Mutating a nanobody against a RelE/ParE family toxin

The target was a RelE/ParE family toxin from Gemmata, part of a type II toxin-antitoxin system. The site had a helical portion, running from alanines past an aspartate to a tryptophan, and an arginine-rich loop near the C-terminus, with a smaller contribution from strand residues. The structures here were computed, not measured, and every effect on binding is a prediction drawn from them.

Target sequence: MSAVVSPAAQADTMAIALWYDQQPGRYGTAFNEAVRSAIRAISDAPRQFPPAEDAPTGREFREYFIERFQRRVIYQVRGEDVLVVAVIHSSRRPGAWHRNLPADPPSETT

Starting nanobody (114 residues): DVQLQESGGGLVQAGGSLRLSCAASGSISRFFEMGWWRQAPGKEREFVARILGGGTTELADSVKGRFTISIDSAENTLALQMNRLKPEDTAVYYCFADGAHEYWGQGTQVTVSS

The predicted pose of the binder on its target:
């Protein structure tokens, strides 16, 4: 399986990593590594992780939880690929990642 | 402790413009994301626009080409320029910031009459 990271999710990751580098501990590199590891885990077993409970009605998204950084990696399974759509803190309000979400793939099974 | 205060809302005719401002207590450099969400009566709060550390912006498809988001570092404010307003833009607009914690303003009413 391959993973595609949307521009929005790439921007999330970059902004958070830069922010961590401005904090004590300078954890930006560790954060980037954690996100890469999450994407690899998602790619290896895309249906292993639970649904995102705050997904829009009638749409299916899944999430991988990065415990160290308290981040949800939100993704969608799209046939043989996955699309990562957001990286957000677990304390954000439900639906905080509903930003220009891509249309669902055609109704045919993928 | 961070406080966000919106201003610039009001009543405007369709086709008009408004500029919303959001003042933050403390430096806005402490956030990796700032933005605007809106809520119309009977609807869920919806994304309008955001600006990330480094300057990357994203706007909801429904407002692209009409709204512009910016930060004035000297004034320590986030702005939303809203042009070619439509009645469906009527909502309470909330300023939002994310950093160590998620912060929200109290909201400012924007009403667009046809």
């Amino acid at each position: 399986m391959s993973a595609v990271v949307s521009p929005a999710a790439q921007a999330d990751t970059m902004a958070i990593a830069l922010w961590y580098d401005q904090q004590p501990g300078r954890y930006g590199t560790a954060f980037n590594e954690a996100v890469r590891s999450a994407i690899r885990a998602i790619s290896d077993a895309p249906r292993q992780f639970p649904p995102a409970e705050d997904a829009p009605t009638g749409r299916e998204f899944r999430e991988y939880f990065i415990e160290r950084f308290q981040r949800r990696v939100i993704y969608q399974v799209r046939g043989e690929d996955v699309l990562v759509v957001a990286v957000i803190h677990s304390s954000r309000r439900p639906g905080a990642w509903h930003r220009n979400l891509p249309a669902d793939p055609p109704s045919e099974t993928t | 402790d961070v406080q966000l205060q919106e201003s610039g809302g009001g009543l405007v005719q369709a086709g008009g413009s408004l500029r919303l401002s959001c003042a933050a207590s403390g430096s806005i450099s402490r956030f990796f994301e700032m933005g605007w969400w809106r809520q119309a009566p009977g609807k869920e709060r919806e994304f309008v626009a955001r600006i990330l550390g480094g300057g990357t912006t994203e706007l909801a498809d429904s407002v692209k080409g009409r709204f512009t988001i910016s930060i004035d570092s000297a004034e320590n404010t986030l702005a939303l320029q809203m042009n070619r307003l439509k009645p469906e833009d009527t909502a309470v607009y909330y300023c939002f910031a994310d950093g160590a914690h998620e912060y929200w303003g109290q909201g400012t009413q924007v009403t667009v009459s046809s």

Residues are numbered sequentially along each chain, not by an antibody convention. In the starting model, the nanobody's CDR1 and CDR2 met the target's helical residues from Ala8 to Trp19, its CDR3 gathered around the target's Arg92, and CDR2 and framework residues lay along the target's Arg99 and Asn100. A script chose the mutations. Each variant was built on, and compared with, the best design so far, called the working design.

The first variant, D98Y+G99Y in CDR3, ranked far worse than the starting design. The binder's Asp98 had rested against the target's Arg92 and formed a salt bridge with it, while Gly99 only grazed the target's Trp19. Tyrosine can stack on arginine but offers no negative charge, and it needs much more room than glycine. The variant could not be placed reliably on the target, so its new contacts were unknown, and either mutation could have been responsible.

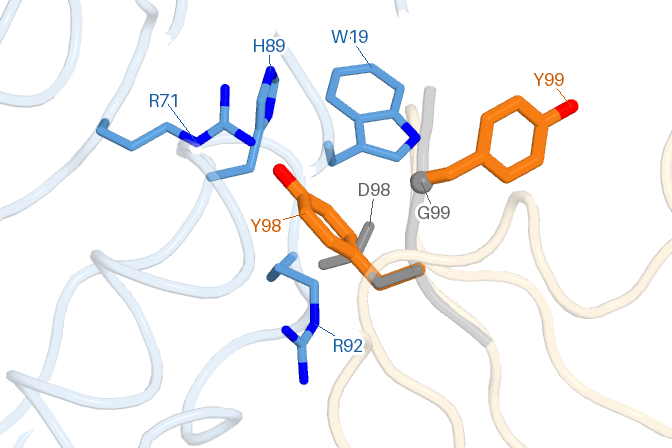
D98Y+G99Y is laid onto the earlier pose near the target's Trp19, Arg71, His89 and Arg92, with old side chains in gray, new ones in orange and target residues in blue. Only one of the repeated predictions is pictured each time, with dashes for its possible hydrogen bonds; the text follows the consensus of the predictions, so the two can differ.

L59Y+D98Y also scored far below the working design, again without a dependable binding mode. Leu59 in CDR2 had hydrogen-bonded to the target's Asn100 through its backbone, something tyrosine could in principle do as well. The mutation shared with the previous variant made loss of the Asp98 salt bridge a reasonable suspect, although Tyr98 was not examined alone.

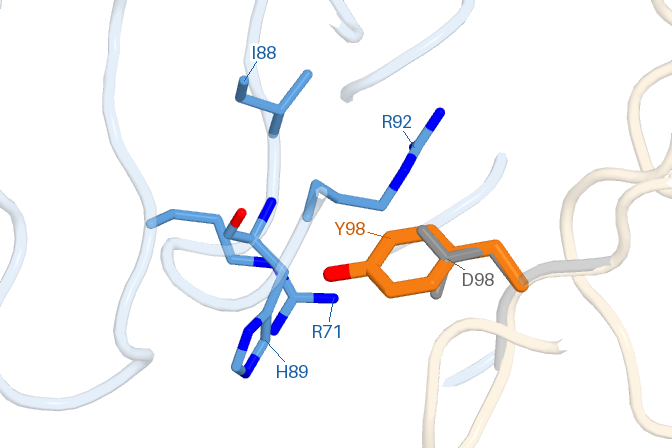
D98Y is superimposed on the earlier pose beside the target's Arg71, Ile88, His89 and Arg92.

F96L, a single mutation in CDR3, was predicted to weaken binding greatly. The binder's Phe96 had lain against the target's Arg92, and with leucine there the complex became uncertain. An aromatic ring gives arginine a flat surface and the possibility of a cation-pi interaction. Leucine is hydrophobic but supplies neither, which suggested that hydrophobicity was not enough here.

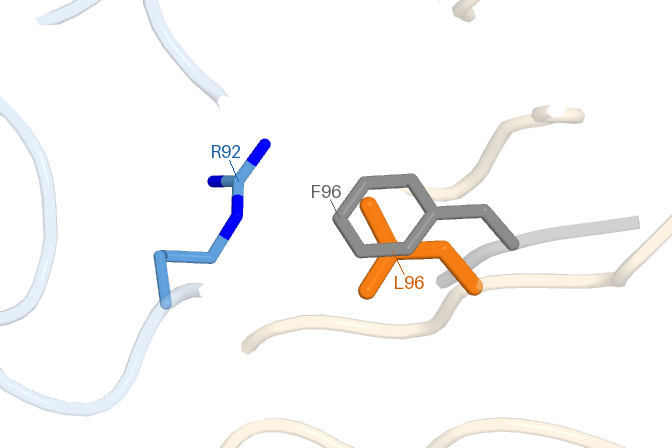
F96L is shown with the target's Arg92.

I28T+S29F in CDR1 came out far behind in the prediction. Ile28 had made no consistent contact with the target, Ser29 had only brushed the target's Gln22, and the variant had no well-defined pose. Such marginal contacts did not explain the result. Changing polarity and bulk at neighboring positions may have disturbed the shape of the loop.

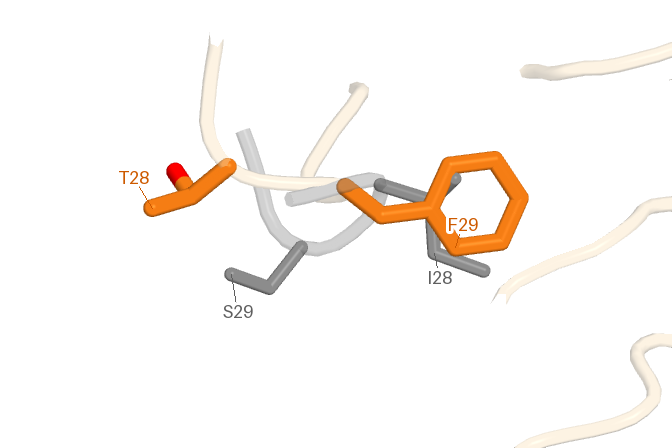
I28T+S29F is overlaid on the earlier pose, with no target residue near enough to be drawn.

R50K in CDR2 underperformed by a wide margin in silico. The binder's Arg50 had formed a salt bridge with the target's Asp12, donated a hydrogen bond to the backbone of Ala8, and lain against the target's Arg99 despite their shared positive charge. With lysine, no trustworthy arrangement emerged. Since the charge was conserved, the likely loss was arginine's reach and its flat guanidinium group, which can donate hydrogen bonds in several directions and stack with another arginine.

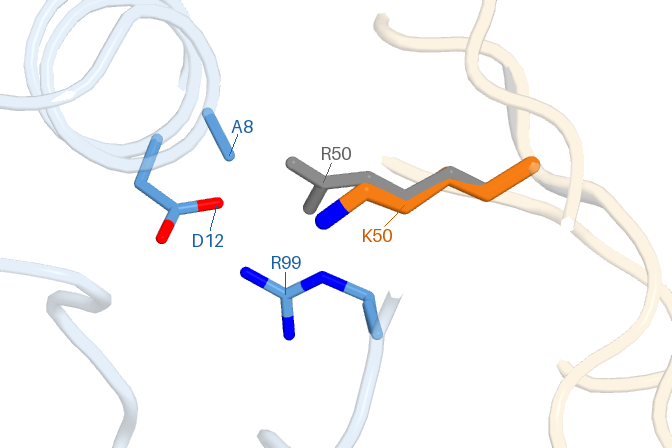
R50K is placed on the earlier pose among the target's Ala8, Asp12 and Arg99.

E33Q in CDR1 ranked much worse and left the nanobody's position in doubt. Glu33 had occupied a mixed environment, paired with the target's Arg92 but also close to its negatively charged Asp12. Glutamine has nearly the same shape and no charge, so it would remove both the attraction and the repulsion. The outcome implied that the acid was worth more than it cost.

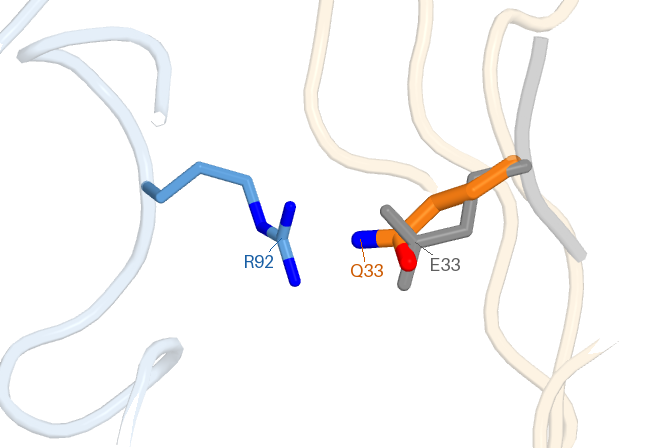
E33Q is mapped onto the earlier pose next to the target's Arg92.

The CDR2 pair L52E+E58D scored well below the working design, with no convincing model of the complex. Leu52 had covered the target's Ala11 and Ala15, and Glu58 had formed a salt bridge with its Arg99. Glutamate at position 52 would put a charge against a nonpolar patch near the target's Asp12, while aspartate at position 58 would shorten the reach toward the arginine. Both were plausible penalties, and the variant did not separate them.

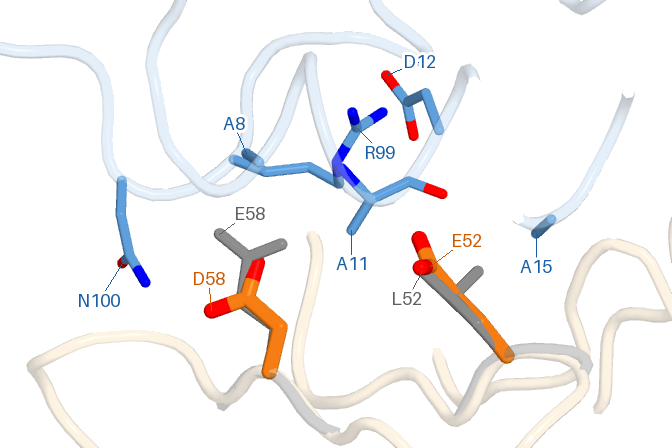
L52E+E58D is set on the earlier pose with the target's Ala8, Ala11, Asp12, Ala15, Arg99 and Asn100.

R50K+L59P was likewise predicted to weaken binding sharply, and its placement was unresolved. It again gave up the arginine that had engaged the target's Ala8, Asp12 and Arg99. Proline restricts the backbone and lacks an amide hydrogen, so it could have upset the bond from position 59 to the target's Asn100. However, R50K had been a large setback by itself, so little could be concluded about proline.

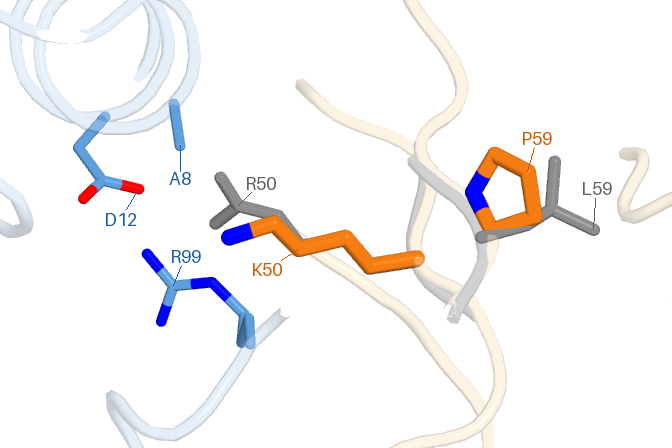
R50K+L59P is superimposed on the earlier pose near the target's Ala8, Asp12 and Arg99.

L59W+F96V fell far behind in the prediction and yielded no reliable contacts. Tryptophan added bulk where the binder's backbone had met the target's Asn100, and valine removed the ring beside the target's Arg92. The result agreed with that of F96L, but a contribution from the tryptophan could not be excluded.

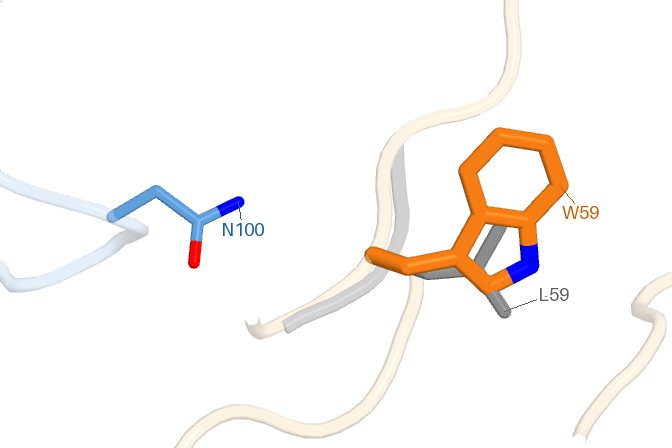
L59W is overlaid on the earlier pose beside the target's Asn100.

F96Y+G99F ranked far worse, with the complex poorly defined. Tyrosine retained the ring that had faced the target's Arg92 and added a hydroxyl, while phenylalanine replaced the glycine at the edge of the target's Trp19. Crowding at position 99 was one possibility, as with G99Y, and a poorly accommodated hydroxyl was another.

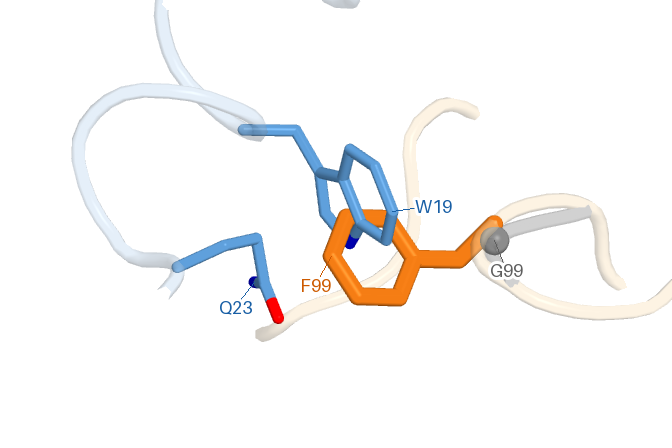
G99F is laid onto the earlier pose near the target's Trp19 and Gln23.

F31L+F96Y heavily underperformed the working design in silico and did not settle into a credible pose. Phe31 in CDR1 had made only glancing contact with the target's Trp19, though its ring might have supported the loop. Tyr96 had now appeared in two unfavorable pairs. This did not isolate its effect, but it gave no reason to think that another aromatic residue could stand in for Phe96 against the target's Arg92.

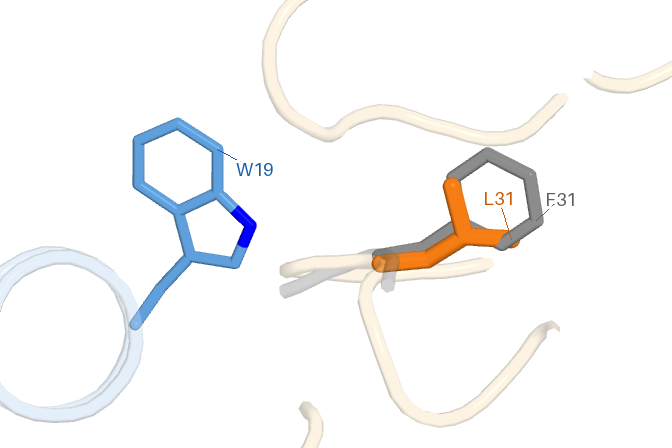
F31L is placed on the earlier pose next to the target's Trp19.

F32V+E33Y in CDR1 scored far lower, and its contacts could not be assigned with confidence. Phe32 had spread across the target's Ala15, Ile16 and Trp19, a hydrophobic surface that valine is probably too small to cover. Tyrosine at position 33, like glutamine before it, removed the charge that had paired with the target's Arg92. Either loss might have sufficed.

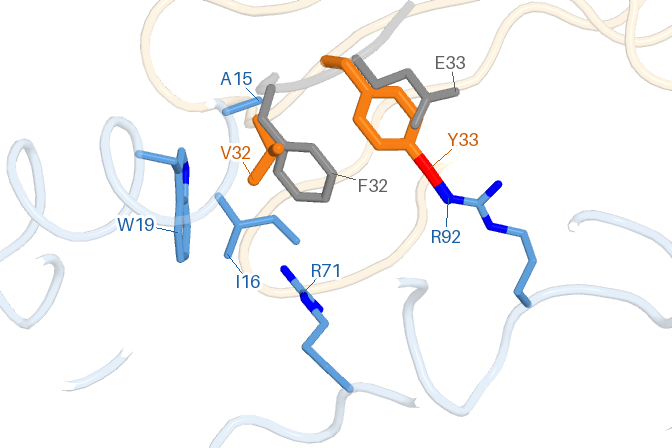
F32V+E33Y is shown with the target's Ala15, Ile16, Trp19, Arg71 and Arg92.

R30I in CDR1 came out a long way behind in the prediction, leaving the binding mode uncertain. Arg30 had hydrogen-bonded to the target's Trp19 through its backbone, so the contact alone did not account for the importance of the side chain. Isoleucine branches close to the main chain and may have disfavored the conformation that presented this bond.

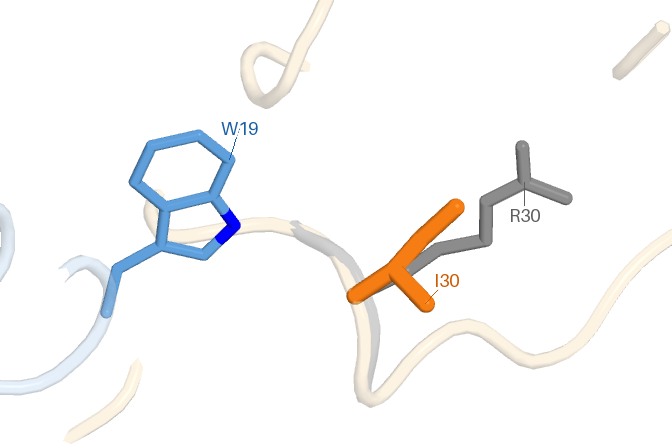
R30I is mapped onto the earlier pose beside the target's Trp19.

I28T+F31Y in CDR1 ranked far better and became the working design. Thr28, like isoleucine, had no lasting contact with the target, and Tyr31 skimmed the target's Trp19 much as phenylalanine had. The differences lay elsewhere. The binder's Asp61 now rested against the target's Asn100, and Glu33 was no longer close to the target's Asp12. Meanwhile, Asp98 kept its salt bridge to the target's Arg92 but lost its close packing there, and Glu102 lost a hydrogen bond to the backbone of the target's Arg93.

These shifts did not clearly explain so large a gain. A more polar CDR1 that kept its ring at position 31 may have adopted a more suitable shape, but neither mutation could be credited alone. The result did show that Thr28, present earlier in I28T+S29F, could be accommodated.

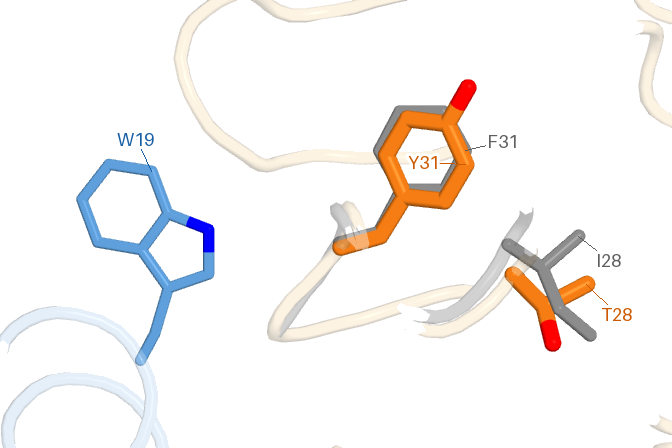
I28T+F31Y is shown with the target's Trp19.

G99I in CDR3 scored far below the new working design, and the pose became unreliable. Glycine had made only slight contact with the target's Trp19. Isoleucine, tested alone, joined tyrosine and phenylalanine as a bulky replacement associated with a large decline. The position probably needed either the space that glycine leaves or the backbone angles that it permits.

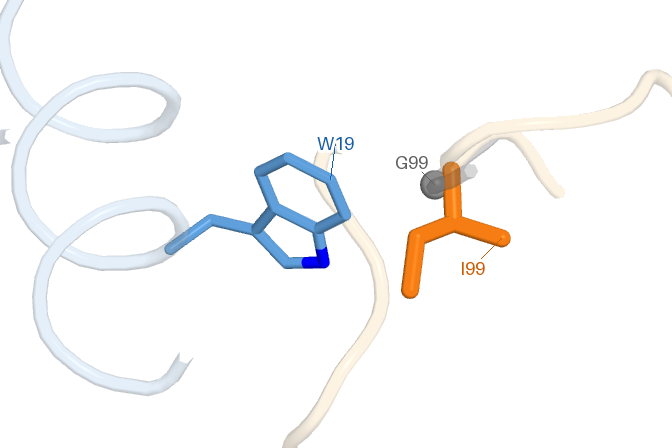
G99I is superimposed on the earlier pose near the target's Trp19.

D98E in CDR3 was predicted to strengthen binding greatly and was carried forward. In the working design, Asp98 had formed a salt bridge with the target's Arg92 without nestling against it, whereas Glu98 did both. The binder's Glu102 also regained its hydrogen bond to the backbone of the target's Arg93, although Glu33 again lay near the target's Asp12. The extra methylene probably let the acid fit more closely against the arginine while retaining the charge that tyrosine had lacked.

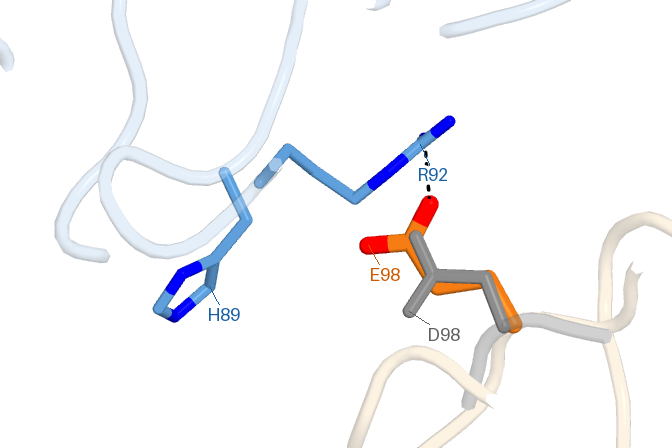
D98E is shown with the target's His89 and Arg92.

The best design overall was therefore I28T+F31Y+D98E, which ranked far better than the start and had a confidently predicted interface.

Final nanobody: DVQLQESGGGLVQAGGSLRLSCAASGSTSRYFEMGWWRQAPGKEREFVARILGGGTTELADSVKGRFTISIDSAENTLALQMNRLKPEDTAVYYCFAEGAHEYWGQGTQVTVSS

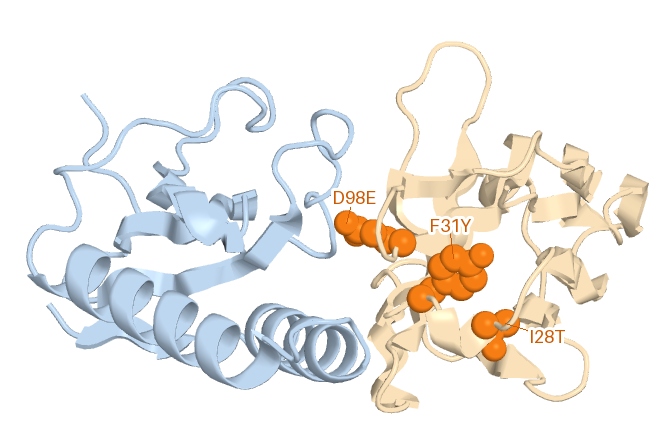
The whole final complex is shown with the target in pale blue, the binder in pale orange and the side chains that differ from the start as orange spheres.

The predictions favored a binder that surrounded the target's Arg92 with a phenylalanine at position 96 and glutamates at 98 and 102, with Trp104 against the neighboring Arg93. On the target's helix, they favored hydrophobic cover from Phe32 and Leu52, and arginine at position 50 to pair with Asp12. The binder's Trp37, Phe47 and Arg50 lined the target's Arg99, while Glu58 and the backbones of Leu59 and Asp61 bonded to Asn100. Thr28 and Tyr31 were favored as a pair, despite making little contact.

The clearest changes to avoid were lysine at 50, leucine at 96, isoleucine at 30 or 99, and glutamine at 33, although Glu33 no longer bridged to the target's Arg92 in the final model. On this arginine-rich site, the predictions favored keeping the acids and aromatic rings, leaving glycine at position 99, and adjusting the reach of a side chain while preserving its chemistry, as at position 98.